Editing a minibinder against bacterial PilT

A binder at this site on the bacterial twitching motility protein PilT has to meet a chemically mixed surface. Nonpolar side chains lie among histidines and charged groups, spread over helices and loops. The problem is to cover the nonpolar parts while finding partners for the polar groups that lose their water. Nothing here has been assayed, and all structures and effects on binding are a model's predictions.

Target sequence: MKLLLDTHAFLWWITGSEHLSEPARAAIADGANEVYFSAASGWELAIKASLGRVVLPDALEEFMSEQLATNGFDVLPIHLRHALGVRGLPDLHRDPFDRILIAQAIAEGMSLVSGDPRITQYRADVLW

Starting binder, 63 residues: MKTYRVGQFKKKEDQKKLYDKLKSAGLKDVQLGSILDDDDVDYIIFVAVESEEELEKYLEKVR

Computed backbone of the complex, before any changes:
């Protein structure tokens, strides 16, 4: 199974947070699954860090590289088809980072790991 | 050298207490973190050490 983490699911995994649901935790821990981290989430984290909403180790790029490698997460780049795919999504909410992640999950046949109830209203496969 | 998460707290005061204890125990690379999600803030401590065995050695000193 191919899993695409939303930004909060990634943060909750690497920090051991109780906010991560038991089904999501089990799926991420299952070695049979391929877990992806989107470049879009990297962009969102950089913005949140600059705003002080997330404080992570000072060498953010080194920290992220280490976490991705340690957890065996693959990086999913943003392709033009992902960006243009956002056009076909219904206008259910306005978070551009969620919208690009949904478009990526649909385009790549991935299950999106997210606890946001607004995302479950899209046609993407959502795991929580 | 690996980075480990060694504390998660709801109160910043508790984060500071562990941070101070770890620094006093001789840990050099101890960093404070936090994640704000709506009204919920998690305060975190990250440490960089060579191994999990080294980490546990410090944790036993402060627990």
């Amino acid at each position: 199974m191919k899993l695409l983490l939303d930004t909060h699911a990634f943060l909750w995994w690497i920090t051991g947070s109780e906010h991560l649901s038991e089904p999501a935790r089990a799926a991420i821990a299952d070695g049979a699954n391929e877990v992806y981290f989107s470049a879009a989430s990297g962009w969102e984290l950089a913005i949140k860090a600059s705003l002080g909403r997330v404080v992570l180790p000072d060498a953010l790029e080194e920290f992220m590289s280490e976490q991705l490698a340690t957890n065996g997460f693959d990086v999913l780049p943003i392709h033009l088809r992902h960006a243009l795919g956002v056009r076909g999504l219904p206008d259910l909410h306005r978070d551009p980072f969620d919208r690009i992640l949904i478009a990526q999950a649909i385009a790549e046949g991935m299950s999106l790991v997210s606890g946001d109830p607004r995302i479950t209203q899209y046609r993407a496969d959502v795991l929580w | 050298m690996k980075t480990y998460r060694v504390g998660q707290f709801k109160k910043k005061e508790d984060q500071k207490k562990l941070y101070d204890k770890l620094k006093s125990a001789g840990l050099k690379d101890v960093q404070l973190g936090s994640i704000l999600d709506d009204d919920d803030v998690d305060y975190i401590i990250f440490v960089a050490v060579e191994s999990e065995e080294e980490l546990e050695k410090y944790l036993e000193k402060v627990r």

The binder begins by presenting three strands. On strand 1, T3 meets target F63 and E66, and R5 meets target T15. Strand 2, including Q31 and S34 through D37, runs along the target loop from R53 to D58 and reaches the helix bearing H8, L11 and T15. On strand 3, D40 meets target H19, I44 meets T15, and F46 meets L56, P57 and F63. Each round edits the current lead, initially this design, and is compared with it.

Round 1. D37F leaves predicted affinity essentially unchanged. On strand 2, the aspartate's hydrogen bond to target H8 gives way to a phenyl ring lying against H8 and W12, while binder I35 loses contact with target T15. The gains and losses may cancel. The edit is not kept.

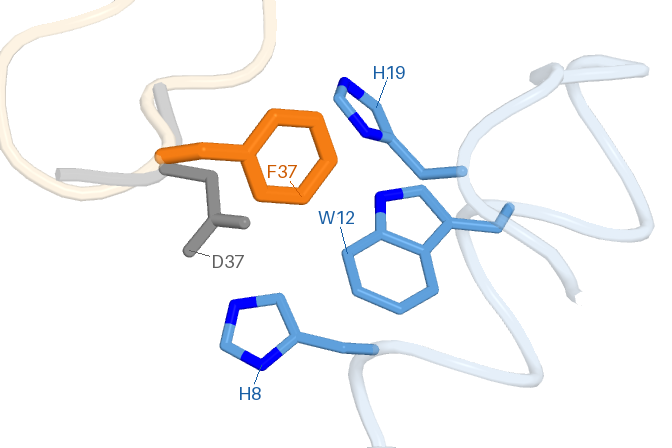
D37F beside target H8, W12 and H19, with the old side chain gray, the new one orange and target residues blue. Dashes in these pictures mark polar contacts in a single prediction; the description keeps to bonds found in a majority of the models.

Round 2. Q31M with I35M is predicted to diminish binding greatly, and the pair is dropped. In the current lead, binder Q31 rests on target P57 and hydrogen-bonds to the D58 backbone, while I35 covers target L11 and T15. Methionine removes the amide at one position and the branching at the other. The variant cannot be placed reliably, and either edit could be responsible.

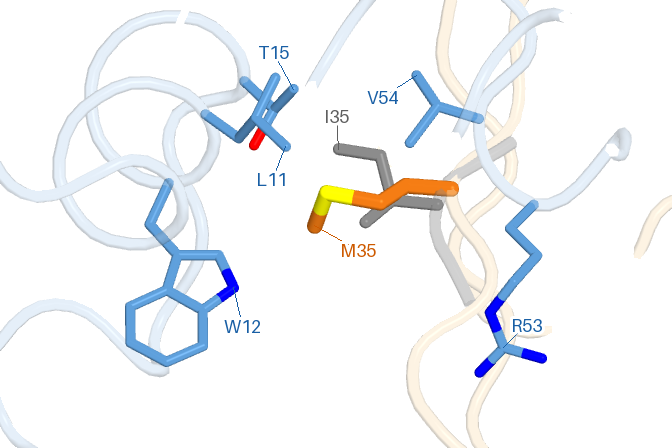
I35M with target L11, W12, T15, R53 and V54.

Round 3. With F46I, predicted affinity is much lower. The phenylalanine on strand 3 sits against a nonpolar patch formed by target L56, P57 and F63, whereas the variant has no dependable binding geometry. Isoleucine is also hydrophobic, so the patch probably needs the reach and flat face of the ring. F46 stays.

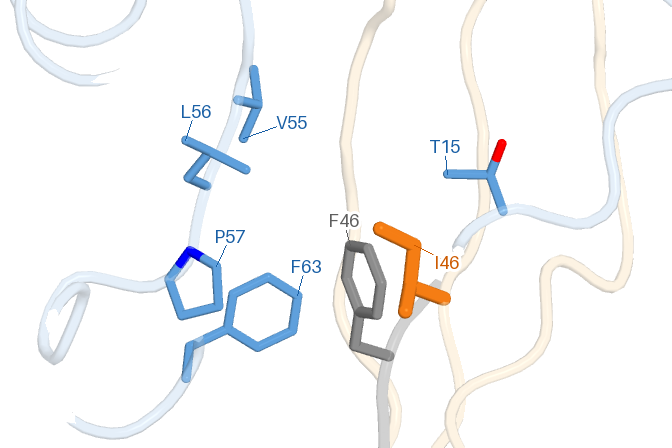
F46I with target T15, V55, L56, P57 and F63.

Round 4. K2D with T3K scores below the current lead. On strand 1, binder K2 only grazes target E66, while T3 contacts F63 and hydrogen-bonds to E66 through both backbone and side chain. The edits put an acid near E66 and remove the threonine hydroxyl. Either could be costly, but the variant's placement is too uncertain to tell, and neither is kept.

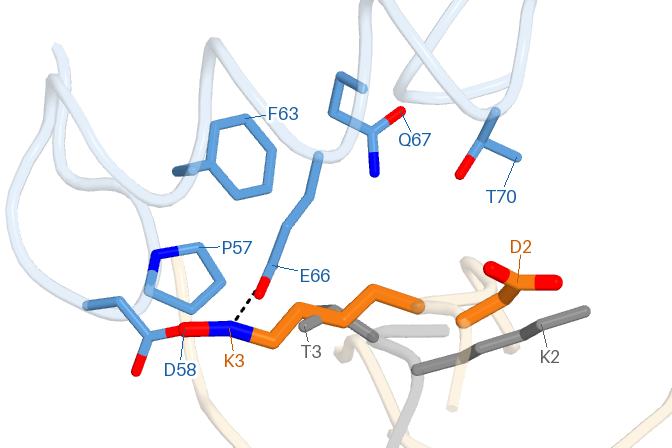
T3K and K2D with target P57, D58, F63, E66, Q67 and T70.

Round 5. Q31Y is predicted to diminish binding sharply. The glutamine's contacts with target P57 and the D58 backbone have no trustworthy counterpart in the modelled variant. A rigid, bulky ring may be unable to lie against this loop and present a polar group where the slender glutamine does. The edit is discarded.

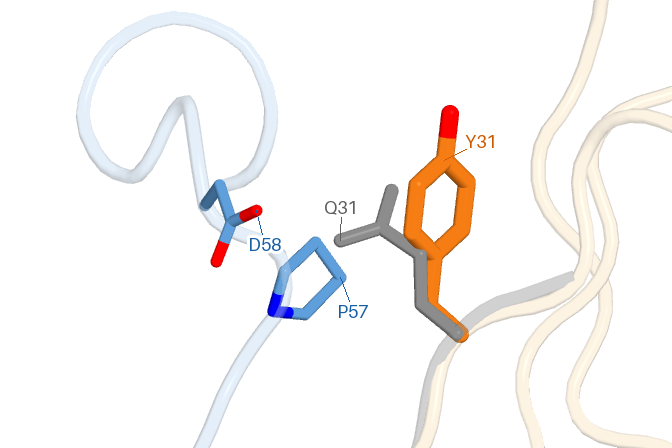
Q31Y, laid onto the earlier design's pose, with target P57 and D58.

Round 6. S34T with F46Y scores far below the current lead and is set aside. Binder S34 pairs backbone to backbone with target V55, and threonine adds a branch beside that bond. Tyrosine keeps the ring at binder position 46 but brings a hydroxyl toward the nonpolar patch. No reliable complex emerges, and the two effects cannot be separated.

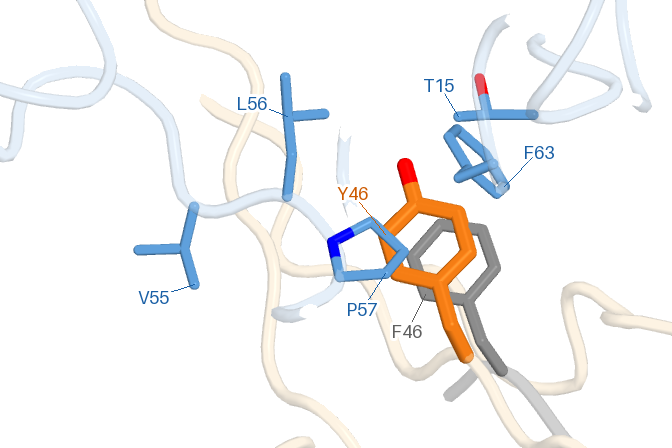
F46Y with target T15, V55, L56, P57 and F63.

Round 7. For D37E with D40G, predicted affinity is lower. The two binder aspartates hydrogen-bond to target H8 and H19, respectively. One edit lengthens a side chain and the other removes one, which could disturb both bonds, although the new contacts cannot be read with confidence. Both aspartates remain.

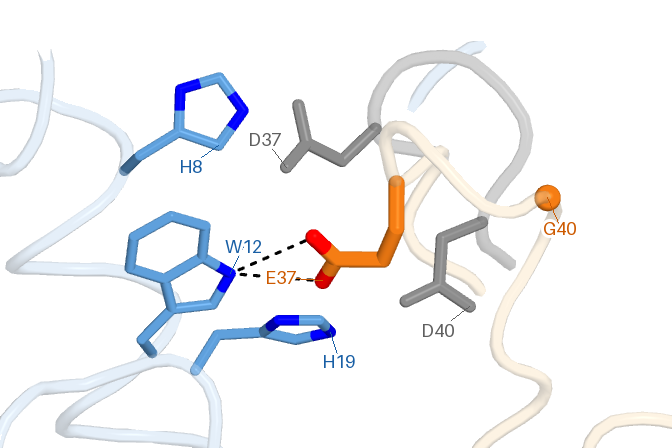
D37E and D40G with target H8, W12 and H19.

Round 8. F46D scores far below the current lead. A small carboxylate replaces the ring that covers target L56, P57 and F63, and the model finds no convincing arrangement for the complex. As with isoleucine, the ring's coverage is presumably lost, here with the added cost of a charge against nonpolar surface. The edit is rejected.

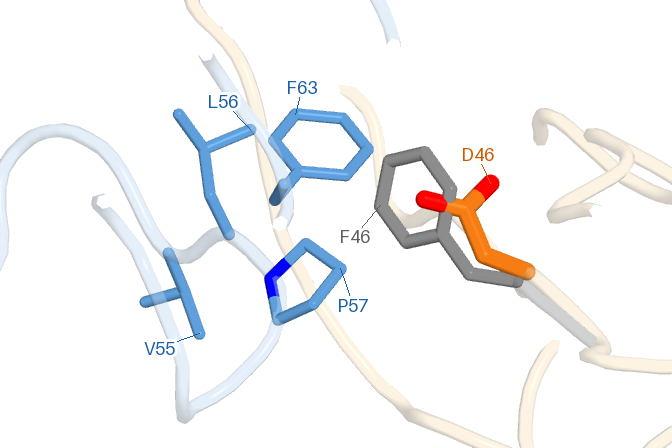
F46D, laid onto the earlier design's pose, with target V55, L56, P57 and F63.

Round 9. T3K with F46I gives a much lower predicted affinity and is not retained. Both original binder residues touch target F63, and with both replaced the binding mode is unresolved. F46I causes a large drop by itself in round 3, so this result says little about lysine at position 3.

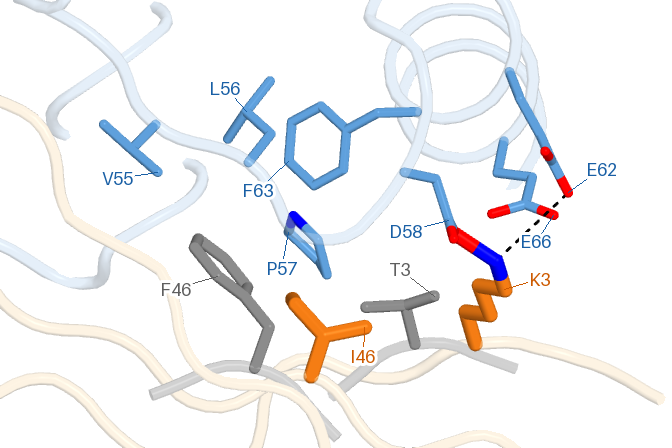
T3K and F46I with target V55, L56, P57, D58, E62, F63 and E66.

Round 10. R5Q with Q8E scores about level with the current lead. Glutamine at binder position 5 reproduces the arginine's contact with target T15 and its hydrogen bond to that residue's backbone, suggesting that the positive charge is dispensable. In the following binder loop, Q8 skims target T15, G16 and S17, whereas E8 settles against S17. Neither edit is carried forward.

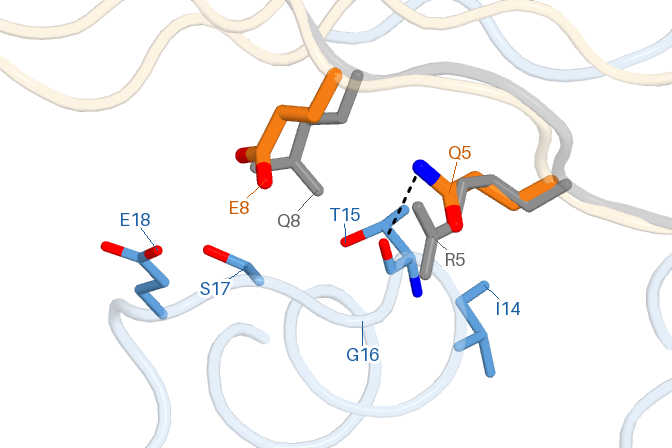
R5Q and Q8E with target I14, T15, G16, S17 and E18.

Round 11. Q31H with D37V is predicted to diminish binding severely, and both edits are dropped. Histidine puts a ring where glutamine meets target P57 and D58, and valine cannot make the aspartate's hydrogen bond to target H8. The variant's contacts are uncertain. Since D37F gives up that bond without net cost, position 31 is the likelier cause, though this pair cannot establish it.

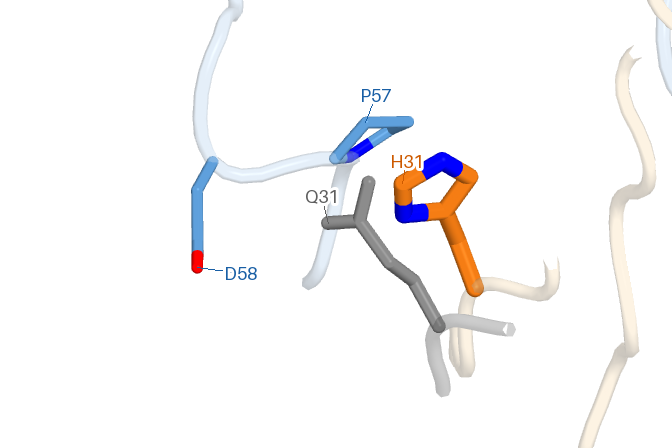
Q31H with target P57 and D58.

Round 12. With S34D and I44M, predicted affinity is far lower. Aspartate introduces a charge beside the backbone pairing with target V55, and methionine puts a longer, flexible chain where isoleucine contacts target T15. Without a credible structure, the loss cannot be assigned to either edit. The current lead stands.

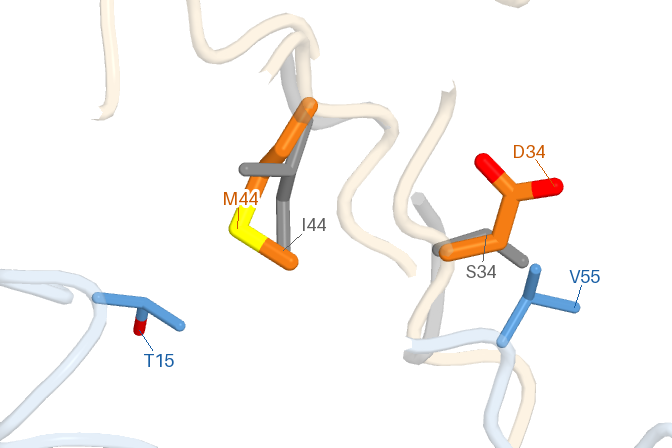
S34D and I44M with target T15 and V55.

Round 13. L36E with I44V is predicted to boost binding. Like the leucine before it, binder E36 lies against target R53 and pairs with its backbone, and the smaller V44 still touches target T15. Elsewhere, binder D37 gains contact with target W12, and D42 gains a hydrogen bond to target S17. An acid near R53 may help electrostatically, though no salt bridge is seen, and valine may let the sheet sit closer. The edits go forward together as the current lead.

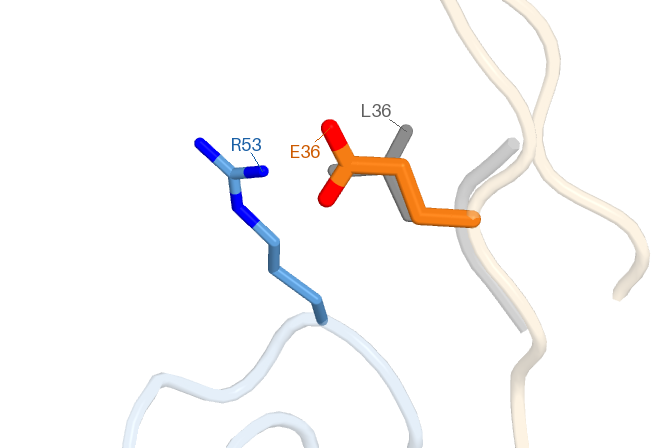
L36E with target R53.

Round 14. I35Y with D42S scores far below the current lead. Binder I35 now nestles among target L11, W12 and T15, where tyrosine may be too large. Serine shortens and neutralizes the side chain that has just reached target S17. Both explanations are tentative because the variant is not reliably positioned, and neither edit is kept.

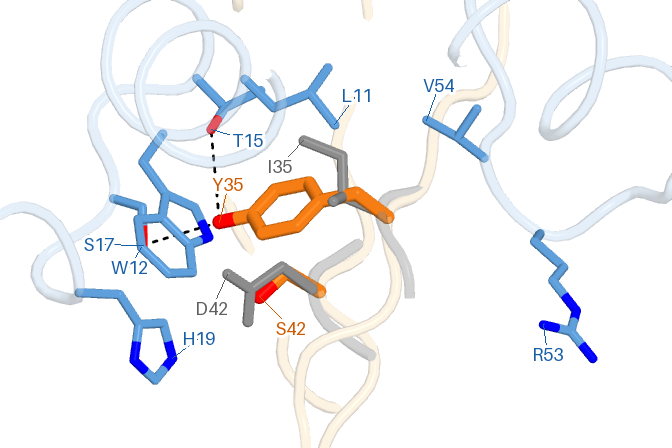
I35Y and D42S with target L11, W12, T15, S17, H19, R53 and V54.

Round 15. I35L with D40E makes no appreciable difference to predicted affinity. Leucine keeps target L11 but exchanges W12 and T15 for V54, and E40 only brushes target H19, where aspartate makes a hydrogen bond. Binder Q8 and D42 also lose their contacts with target S17, and D37 no longer rests against H8. The contacts do not explain why these losses are tolerated. The current lead is unchanged.

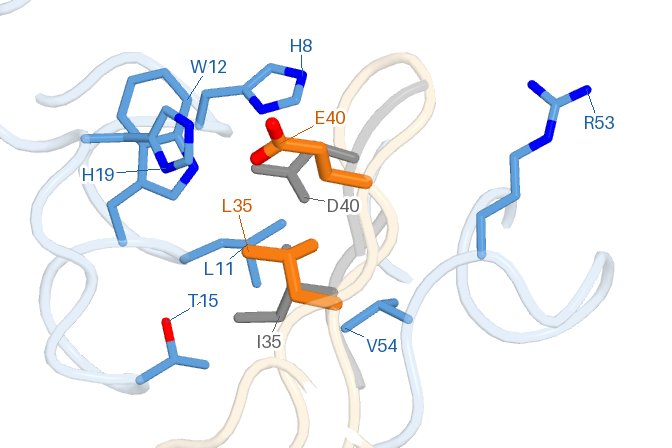
I35L and D40E with target H8, L11, W12, T15, H19, R53 and V54.

Round 16. With Q8P, predicted affinity is higher. The contact made by this binder loop position moves from target S17 to G16. So small a shift hardly explains the gain, and proline may instead help by stiffening the loop in a suitable shape. The variant becomes the current lead.

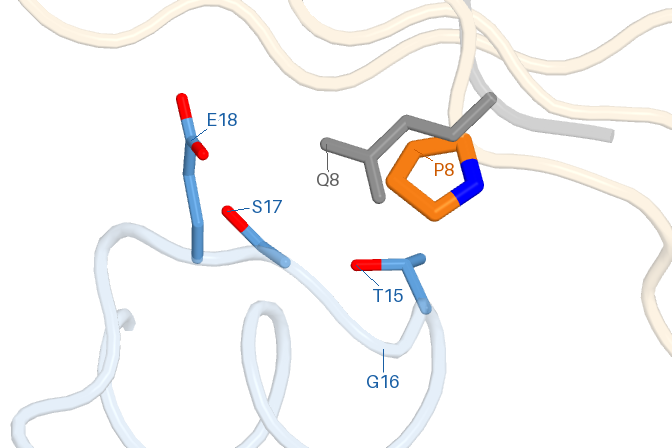
Q8P with target T15, G16, S17 and E18.

Round 17. K10D with F46I is predicted to diminish binding greatly. In the current lead, binder loop residue K10 forms a salt bridge with target E18, which aspartate would be expected to repel. The complex is poorly defined, and removing the F46 ring could account for the drop alone, so the value of the salt bridge remains open. The pair is discarded.

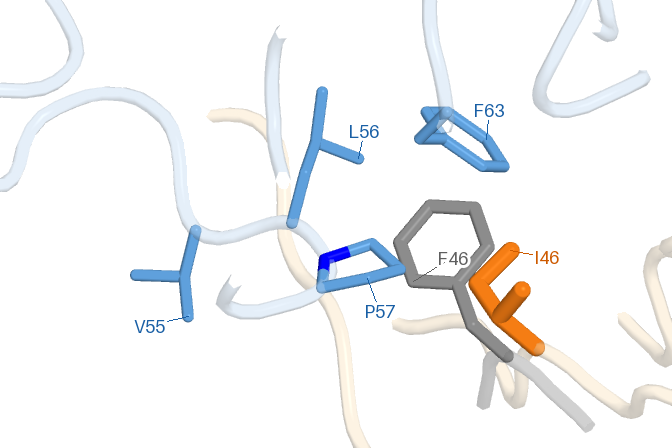
F46I with target V55, L56, P57 and F63.

Round 18. R5P with Q31E scores above the current lead. Binder P5 still touches target T15 but gives up the hydrogen bond to its backbone. E31 preserves the glutamine's contacts with target P57 and the D58 backbone, probably through its similar shape, despite the nearby like charge of D58. Binder K2 gains a hydrogen bond to target T70, the E36 backbone gains one to H8, and P8 moves from G16 to S17, while the T3 side chain loses its bond to E66. The gain may come from this wider resettling and cannot be credited to either edit alone. Both are kept.

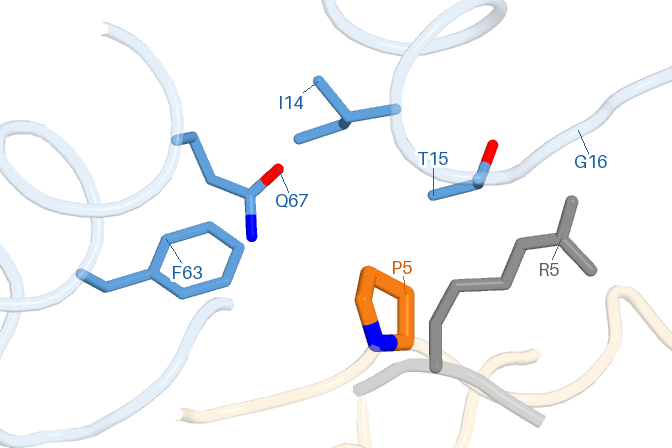
R5P with target I14, T15, G16, F63 and Q67.

Round 19. T3E is predicted to diminish binding. Glutamate retains the threonine's contact with target F63 and its backbone hydrogen bonds to E66 and Q67, and it also reaches P57, but binder K2 loses its bond to target T70. A long, charged side chain may suit this partly nonpolar spot less well than a compact one. T3 stays.

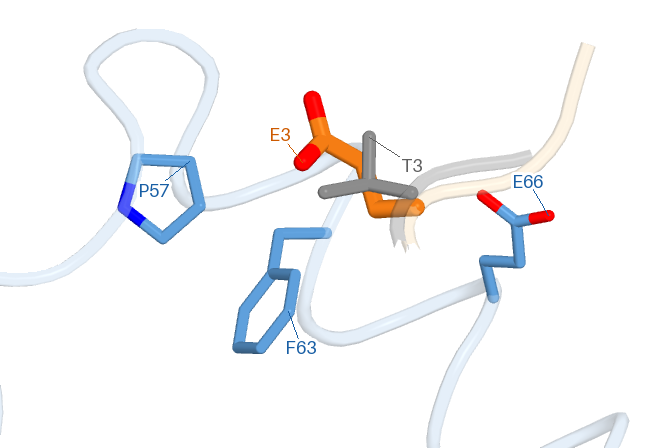
T3E with target P57, F63 and E66.

The best design is the one from round 18, carrying R5P, Q8P, Q31E, L36E and I44V. Its predicted affinity is far higher than that of the start, and its interface is modelled with confidence.

Final sequence: MKTYPVGPFKKKEDQKKLYDKLKSAGLKDVELGSIEDDDDVDYVIFVAVESEEELEKYLEKVR

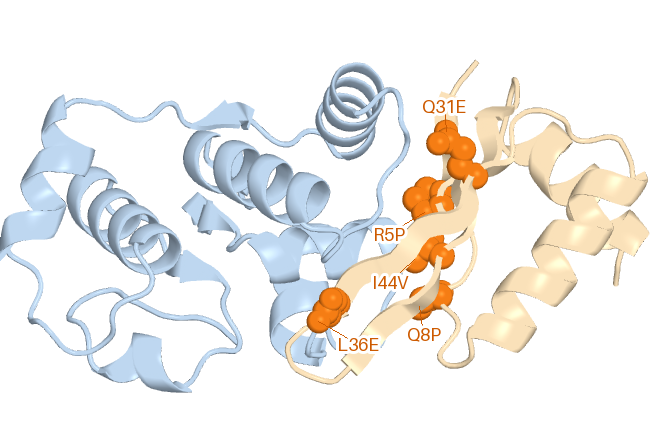
The whole final complex, with the target pale blue, the binder pale orange and side chains that differ from the start as orange spheres.

The predictions favor a binder that covers target L56, P57 and F63 with phenylalanine at position 46 and pairs its backbone with target V55 and R53 through S34 and E36. Position 31 favors a slender polar side chain, glutamine or glutamate, able to lie on target P57 and bond to the D58 backbone. Against the target helix bearing L11 and T15, they favor branched aliphatic residues: isoleucine or leucine at binder position 35, and valine or isoleucine at 44. Compact threonine suits position 3 beside target F63. Proline is favored at binder position 8 and accommodated at 5.

The aspartates at binder positions 37, 40 and 42 meet target H8, W12, S17 and H19, but this edge seems more forgiving, since some of its hydrogen bonds can be lost with little predicted change. The clearest things to avoid are isoleucine or aspartate at 46, tyrosine at 31 and glutamate at 3. Changes to S34, tyrosine at 35 or 46, and methionine at 31, 35 or 44 also warrant caution, although they are tested only alongside other edits.